The starting design is a 69-residue helical minibinder with no reliably predicted position on its target, the Gp37 protein from Enterobacterales.

Starting design: DLESLFFLFLFLRRFYQILGDEEFARRYRELKERLERFEEKGITEEEFKEIMEEAEKLLREMRRAMREQ

Target: MAMSITIDILDGILNRLKEVHGRELAIEYFPEQPANYRLNHPVGAVLISYSRSSFATNEAIDSTWMNREMTIPLTLMFRQLHGKAGVIAYLDKLRLTLTGWIPPHCDVSLKPVSESFLAQNAGVWQYALDFTTKTNQIQADMGISPHLAYEDIP

The two are predicted to dock like this:
């Protein structure tokens, strides 16, 4: 499994969000040391993380490739709940920005799977907005090459 | 400082939700209850250090569990 592919996907999402929302929000990776994190932005921040992948195989496809479904949690930290600068409005905007957009190395666009209120504390409203996408490590059968040793994968 | 502790708790909650692990959720709630009791009476420096240390230990365990997935 190539760690650089996952990093490229996360960087792609970070950059996409910065392009569309970076003048209005802080766009960052999830903090490695949460006790040191502070919301310094007057509106809010979007924190990007990677939680897990599920690998699916079936008899039809387990000989050449494997589906990897990735879960990409976004954590939203906002100063207001309501209004045009509130987290409710930005949940809609962020969902629209990423839904239908295909990250690097992915075969499908990002798809939202859940959003929820997490907490309000220290003057900050915290929400979750979670996405999935899929990547495949396909050695395309570009003809009949059935006797090539399929490489250790994946 | 107390603000560091509050942000640590916000992220602990997010971590156990991401992991989907009931044991971590239980441990988080226990720590949160202790913090809430201290807030009612005022927290001492010793109590603050104890909760901070336990919260950081819990965070390290959650991060280890995440890497093993």
């Amino acid at each position: 499994m190539a760690m650089s592919i996952t990093i490229d996907i996360l960087d792609g999402i970070l950059n996409r969000l910065k392009e569309v929302h970076g003048r209005e929000l802080a766009i960052e990776y999830f903090p490695e040391q949460p006790a040191n994190y502070r919301l310094n932005h007057p509106v809010g921040a979007v924190l990007i993380s990677y939680s897990r992948s599920s690998f699916a195989t079936n008899e039809a496809i387990d000989s050449t490739w494997m589906n990897r479904e990735m879960t990409i949690p976004l954590t939203l930290m906002f100063r207001q709940l309501h209004g045009k600068a509130g987290v409710i409005a930005y949940l809609d905007k962020l969902r629209l920005t990423l839904t239908g957009w295909i990250p690097p190395h992915c075969d499908v666009s990002l798809k939202p799977v859940s959003e929820s209120f997490l907490a309000q504390n220290a003057g900050v409203w915290q929400y979750a907005l979670d996405f999935t996408t899929k990547t495949n490590q396909i050695q395309a059968d570009m003809g009949i090459s059935p006797h090539l040793a399929y490489e250790d994968i994946p | 400082d107390l603000e560091s502790l509050f942000f640590l708790f916000l992220f602990l909650r997010r971590f156990y939700q991401i992991l989907g692990d009931e044991e971590f959720a239980r441990r988080y709630r226990e720590l949160k209850e202790r913090l809430e009791r201290f807030e009612e009476k005022g927290i001492t420096e010793e109590e603050f250090k104890e909760i901070m240390e336990e919260a950081e230990k819990l965070l390290r365990e959650m991060r280890r569990a995440m890497r093993e997935q």

All structures and binding outcomes here are computed, and none has been checked by experiment.

What happens when binder residues Leu10, in helix 1, and Glu39, in helix 2, change to Phe and Leu respectively?

Prediction: The pair is predicted to improve binding and gives the new working design. Phe10 lies against target Met77, Ala119, Gln120, Asn121, Val124 and Gln126, and its backbone hydrogen-bonds to Gln126. Leu39 makes no lasting contact. The ring plausibly supplies an anchor, though neither mutation is tested alone.

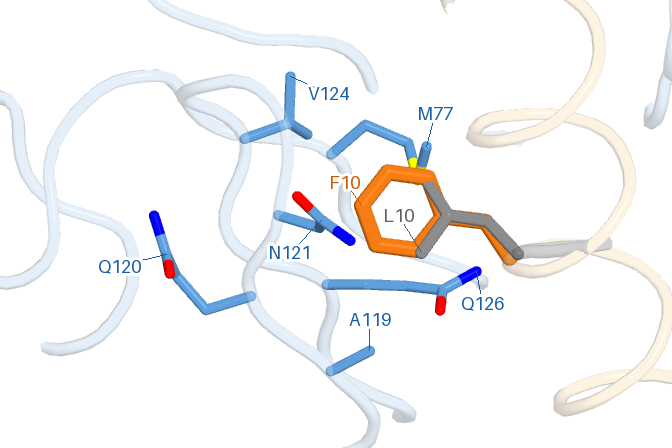
Leu10 to Phe, with the old side chain gray, the new one orange, and target residues including Met77 and Gln126 blue. Only one of the repeated predictions is pictured each time, with dashes for its possible hydrogen bonds; only those that persist from model to model count as bonds in the text.

Binder Phe7 touches target Tyr37, Arg38, Met77 and Val124. What does Phe7 to Tyr do?

Prediction: It is predicted to stabilize the complex and is kept. Tyr7 gives up Val124 but hydrogen-bonds to the backbone of target Leu39, probably through its added hydroxyl, which may explain the gain.

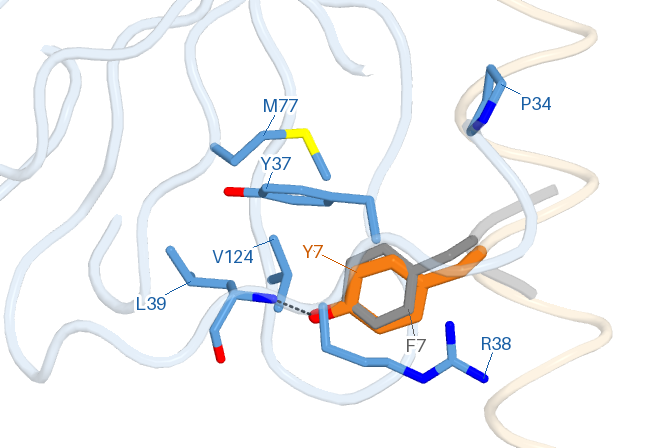
Phe7 to Tyr beside target Tyr37, Arg38, Leu39 and Met77.

Binder Glu3 touches target Arg38, and Phe10 covers the patch around target Val124. How do Glu3 to Phe and Phe10 to Lys fare?

Prediction: The variant is predicted to bind far worse and cannot be placed reliably. Putting a charge on a partly hydrophobic patch is one likely cost.

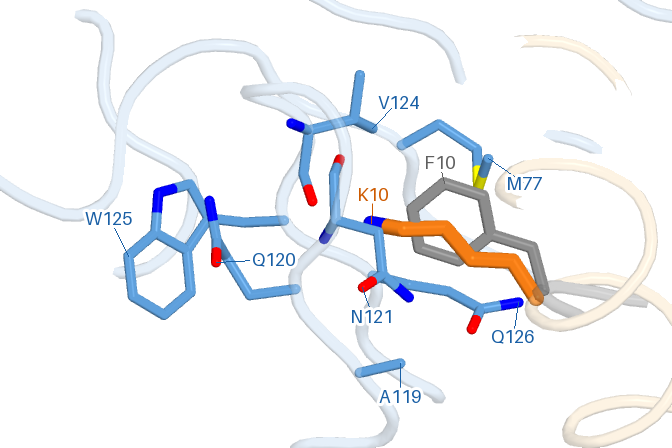
Phe10 to Lys, overlaid on the earlier pose, near target Met77 and Val124.

Binder Phe11 nestles among target Phe30, Pro31, Pro34, Tyr37 and Leu47. Binder Arg14 hydrogen-bonds to target Thr75 and the Leu74 backbone, and forms a salt bridge with Asp130. What follows from Phe11 to His with Arg14 to Lys?

Prediction: Binding is predicted to be greatly impaired, with no settled pose. Histidine may be too polar for the pocket, while lysine keeps the charge but lacks arginine's spread of hydrogen-bond donors.

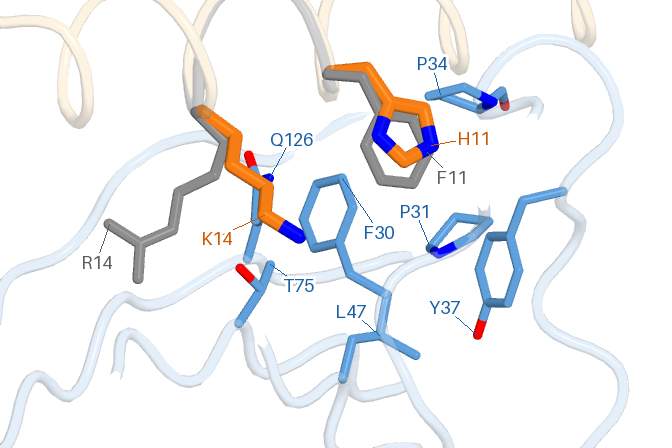
Phe11 to His and Arg14 to Lys, overlaid on the earlier pose, near target Phe30 and Thr75.

Binder Phe6 rests on target Asn121 and Ala122. What about Phe6 to Tyr, with Phe11 to Leu in the target's Phe30 pocket?

Prediction: Far inferior by the score, this variant has no dependable placement. Leucine may underfill the pocket, although the new hydroxyl at position 6 could contribute.

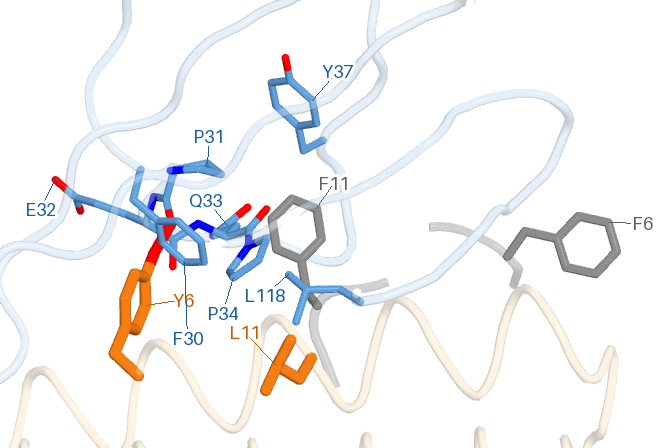
Phe11 to Leu and Phe6 to Tyr, with target Phe30, Pro34 and Tyr37.

Binder Tyr7 lies against target Arg38 and bonds to the Leu39 backbone. What comes of Tyr7 to Lys?

Prediction: This is predicted to be very harmful, leaving the pose uncertain. Lysine lacks the ring and hydroxyl, and Arg38 may repel it.

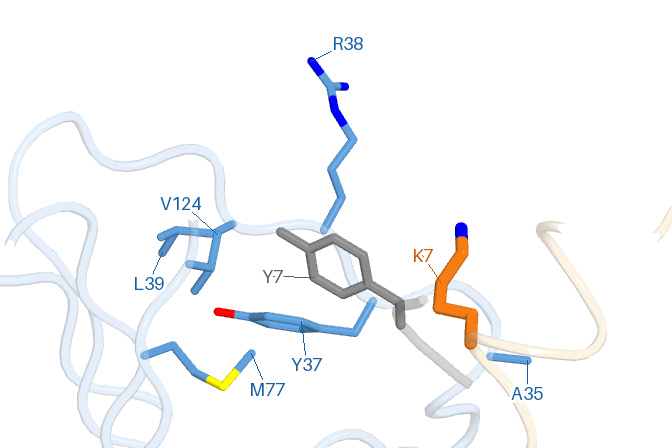
Tyr7 to Lys near target Tyr37, Arg38 and Leu39.

Binder Arg13 touches target Leu118 and hydrogen-bonds to its backbone, while binder Phe15 meets target Phe30 and Pro34. How do Arg13 to Glu and Phe15 to Trp compare?

Prediction: The pair is predicted to impair binding. The packing partners remain, but the hydrogen bond goes. Either the reversed charge or the bulkier ring could be responsible.

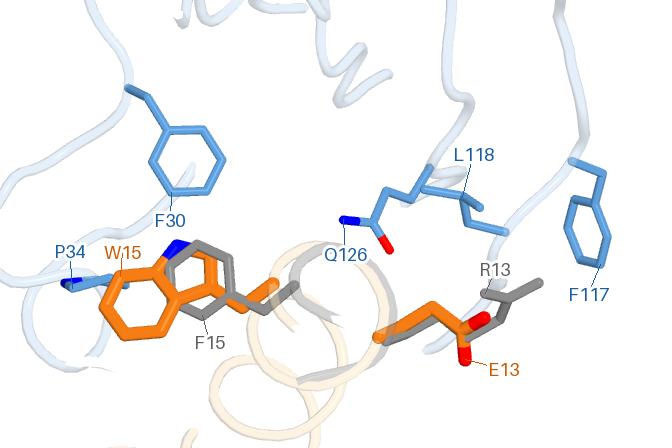
Arg13 to Glu and Phe15 to Trp, with target Phe30, Pro34 and Leu118.

Binder Ser4 hydrogen-bonds to target Arg38. What is the effect of Ser4 to Asp?

Prediction: It is predicted to be harmless but brings no gain, so Ser4 stays. Asp4 forms a salt bridge with Arg38, apparently an even trade for the hydrogen bond.

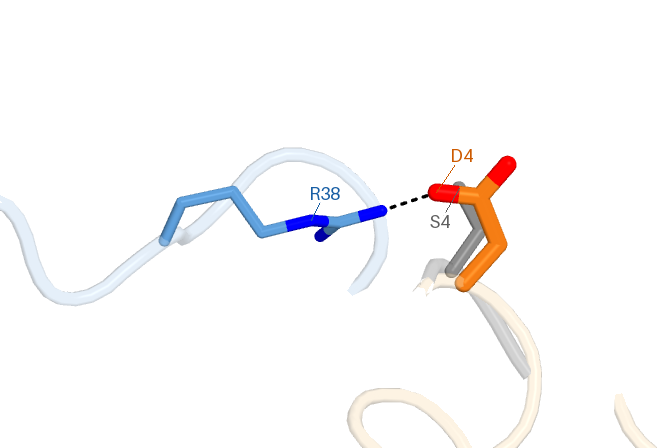
Ser4 to Asp beside target Arg38.

Binder Leu8 touches target Ala35, while Met66, in binder helix 3, has no consistent partner. What do Leu8 to Ile and Met66 to Phe bring?

Prediction: The variant is predicted to bind better and becomes the working design. Ile8 stays on Ala35, and Phe66 reaches target Ser51. Binder Arg63 now meets target Pro34, and binder Gln69 hydrogen-bonds to the Ser51 backbone. The wider footprint may explain the gain, which belongs to the pair.

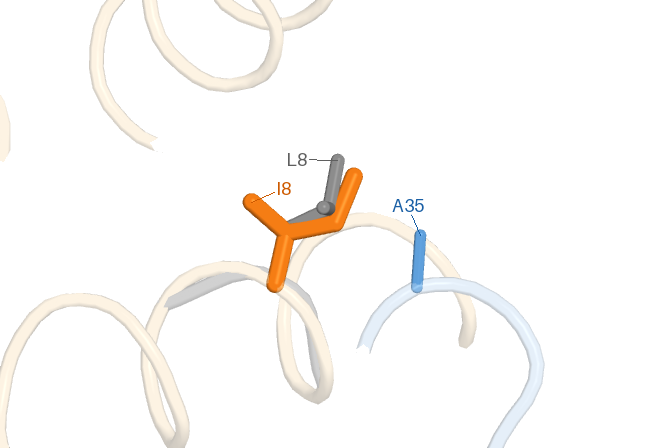
Leu8 to Ile beside target Ala35.

Binder Arg13 bonds to target Leu118, and binder Leu59 only grazes target Pro34 and Ala35. What about Arg13 to Val with Leu59 to Met?

Prediction: The score is about level, and neither is kept. Val13 merely brushes target Leu118 and Gln126, while Met59 settles on Pro34 and binder Arg14 reaches target Phe30. Losses and gains may cancel.

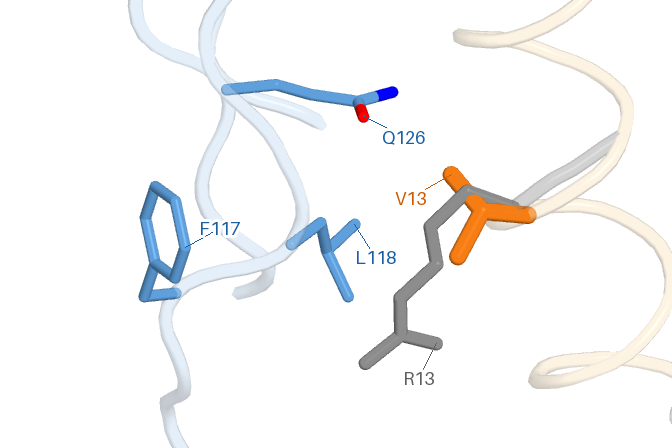
Arg13 to Val near target Leu118 and Gln126.

The binder's Phe6 and Phe10 both lie on the target stretch around Asn121. What results from Phe6 to Thr and Phe10 to Val?

Prediction: They are predicted to destabilize the complex severely, and no clear pose emerges. Short, branched side chains probably cannot cover the same surface.

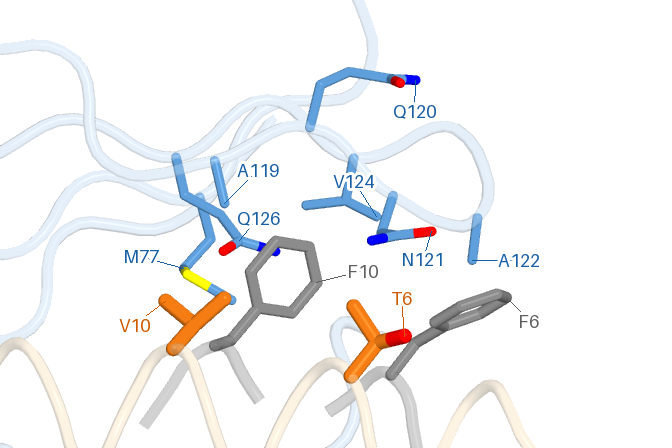
Phe6 to Thr and Phe10 to Val, with target Met77, Asn121 and Ala122.

Binder Phe11 occupies the target's Phe30 pocket, and binder Ile18 touches target Pro73. How does a trial of Phe11 to Ser and Ile18 to Leu turn out?

Prediction: The design is predicted to bind much worse, with its position unresolved. Small, polar serine would leave the pocket largely empty, though Leu18 may share the blame.

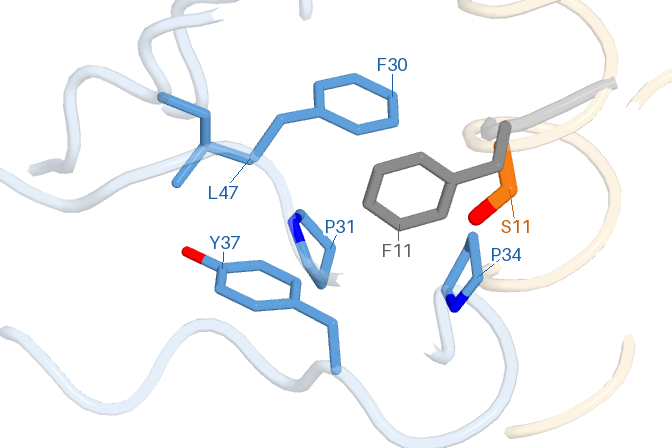
Phe11 to Ser, overlaid on the earlier pose, among target Phe30, Tyr37 and Leu47.

With binder Arg13 on target Leu118, and binder Phe15 on target Phe30 and Pro34, what do Arg13 to His and Phe15 to Met do?

Prediction: Predicted binding is essentially unchanged, and the working design stands. His13 touches Leu118 without the hydrogen bond, and Met15 keeps only Phe30. Binder Gln17 and Gln69 lose hydrogen bonds, perhaps offset by new packing from binder Arg14 and Ile18.

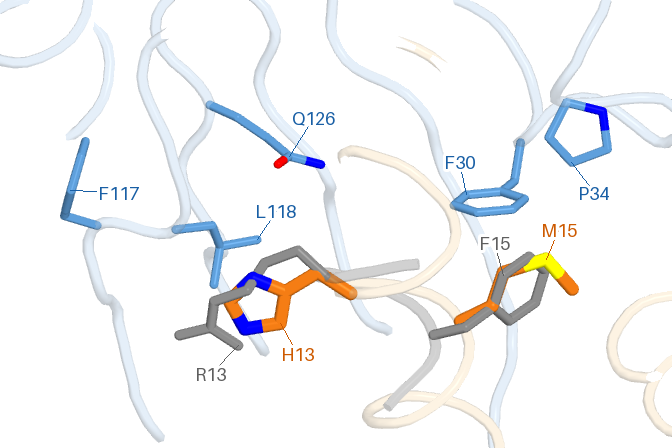
Arg13 to His and Phe15 to Met, with target Phe30 and Leu118.

Binder Phe11 sits against target Phe30, Tyr37 and Leu47. What happens with Phe11 to Tyr alone?

Prediction: The mutation is predicted to be very harmful, and the pose becomes unreliable. Only a hydroxyl is added, which suggests the pocket has no room or no polar partner for it.

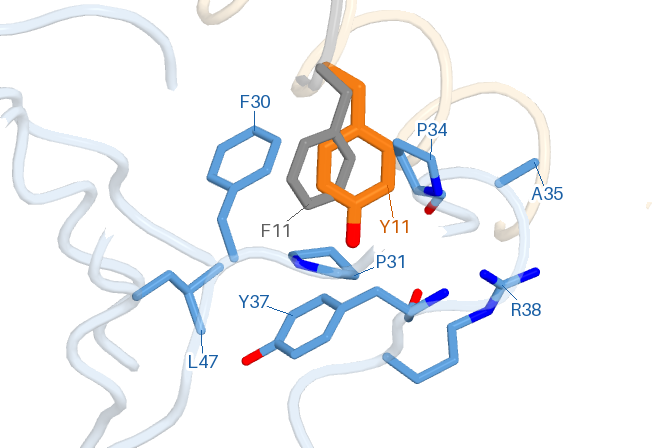
Phe11 to Tyr, overlaid on the earlier pose, among target Phe30, Tyr37 and Leu47.

Binder Arg14 bonds to target Leu74, Thr75 and Asp130, and lies along Leu118 and Ala128. How does Arg14 to Val fare?

Prediction: It is predicted to impair binding greatly, leaving no convincing placement. Valine can form neither the salt bridge nor side-chain hydrogen bonds, and probably lacks the reach to pack here.

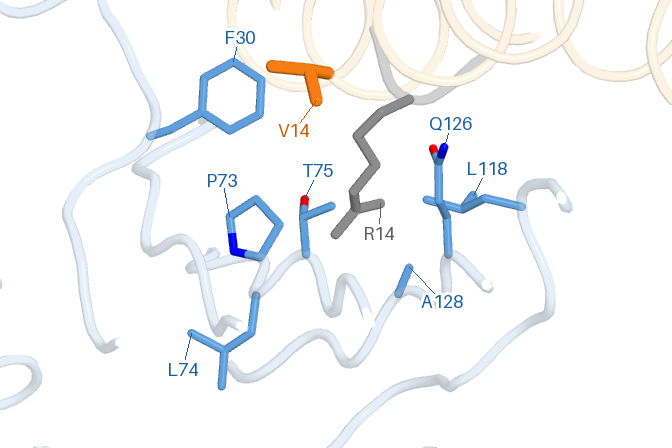
Arg14 to Val near target Leu74, Thr75 and Ala128.

Binder Phe6 touches target Asn121 and Ala122, and binder Phe66 touches target Ser51. What follows from Phe6 to Asn and Phe66 to His?

Prediction: The result is far inferior by the score. Asn6 keeps the same neighbours, and His66 hydrogen-bonds to the backbone of target Tyr50. Despite some new packing elsewhere, binder Gln17 and Gln69 lose hydrogen bonds and Arg14 leaves target Leu118. Reduced hydrophobic cover may matter, but the contacts do not fully explain so large a drop.

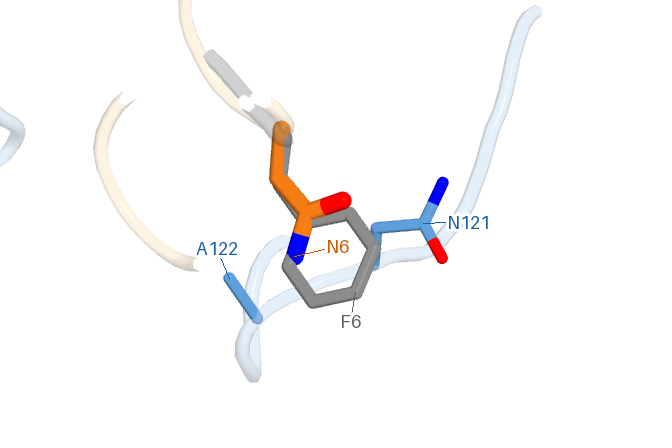
Phe6 to Asn beside target Asn121 and Ala122.

Binder Arg63 touches target Pro34 and hydrogen-bonds to the Glu32 backbone. What about Arg63 to Glu, with Phe11 to Asp in the target's Phe30 pocket?

Prediction: The complex is predicted to be strongly destabilized, with no trustworthy pose. Burying aspartate is probably costly, and target Glu32 may repel Glu63.

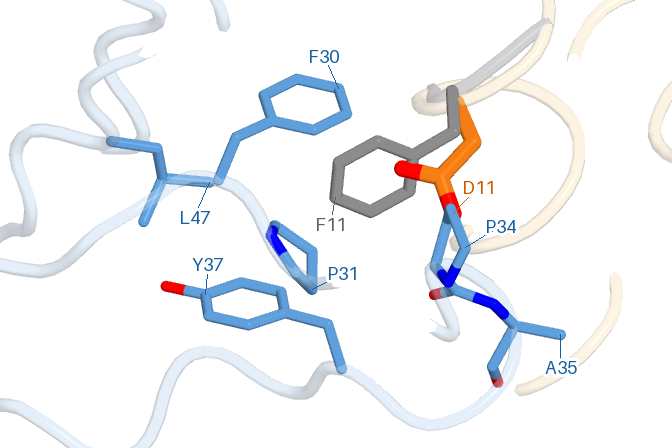
Phe11 to Asp, overlaid on the earlier pose, among target Phe30, Pro34 and Tyr37.

Binder Phe15 meets target Phe30 and Pro34, and binder Arg63 meets target Glu32 and Pro34. What comes of Phe15 to Leu and Arg63 to Met?

Prediction: Together they are predicted to be helpful, and both are kept. Leu15 touches Phe30, Met63 lies against Glu32 and Pro34, and binder Leu59 closes onto Pro34. Binder positions 13 and 63 lose their hydrogen bonds, so a snugger hydrophobic fit may be the reason.

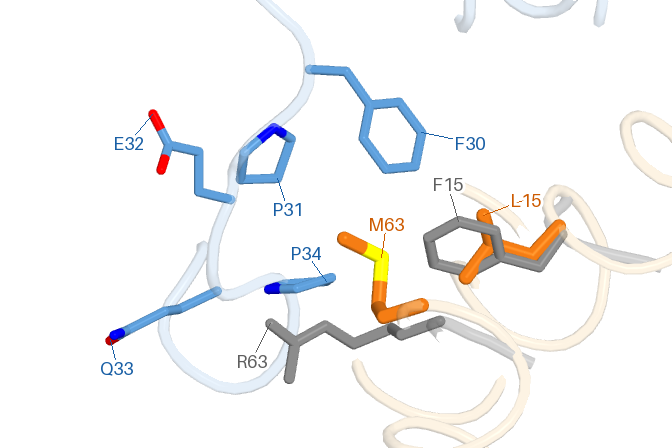
Phe15 to Leu and Arg63 to Met, with target Phe30, Glu32 and Pro34.

Binder Phe10 covers target Met77 and Val124, and binder Arg14 pairs with target Asp130. What do Phe10 to Asn and Arg14 to Thr do?

Prediction: This variant is predicted to bind far worse. Asn10 hydrogen-bonds to target Asn121, and Thr14 to target Gln126, but these bonds apparently cannot replace the ring's broad packing and the salt bridge.

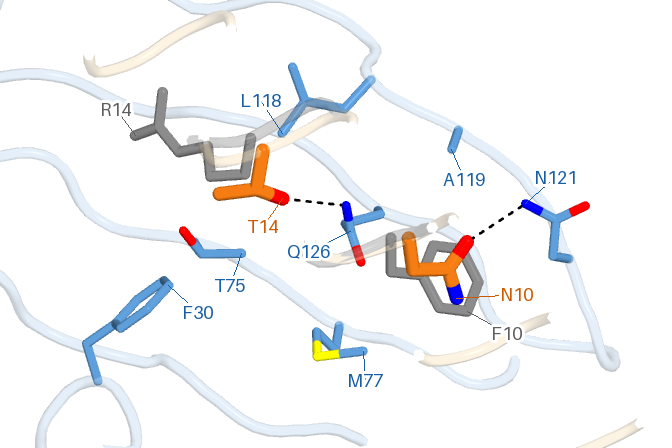
Phe10 to Asn and Arg14 to Thr, with target Thr75, Asn121 and Gln126.

The best design carries Phe7 to Tyr, Leu8 to Ile, Leu10 to Phe, Phe15 to Leu, Glu39 to Leu, Arg63 to Met and Met66 to Phe. It is predicted to bind far better than the start, with a confidently modelled interface.

Final design: DLESLFYIFFFLRRLYQILGDEEFARRYRELKERLERFLEKGITEEEFKEIMEEAEKLLREMMRAFREQ

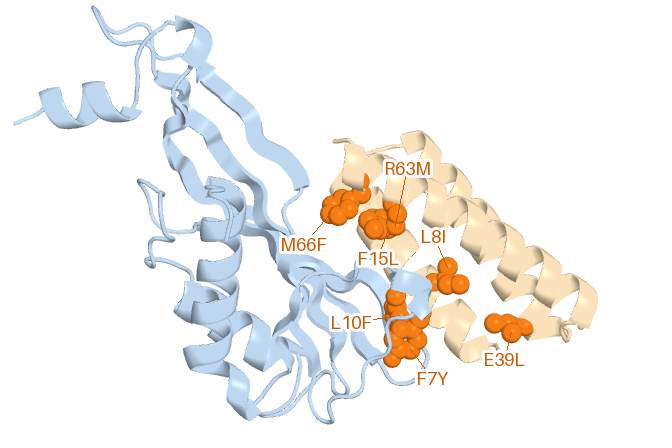
The final complex, with the target pale blue, the binder pale orange and side chains that differ from the start as orange spheres.

What does this target want from a binder?

The predictions favor an interface carried by binder helix 1: Tyr7 for packing and a bond to the target backbone, Phe10 for broad cover of the strands, Phe11 for the hydrophobic pocket, and Arg14 for hydrogen bonds and the salt bridge to target Asp130. Single mutations support the choices at 7, 11 and 14, while the evidence for Phe10 and nearby Phe6 comes from pairs.

Around this core, the predictions favor medium-sized hydrophobic side chains at binder positions 8, 15, 59 and 63, and allow some variety at 4 and 13. They argue against small or charged replacements for the core rings, shortening Arg14, and adding even a hydroxyl to Phe11.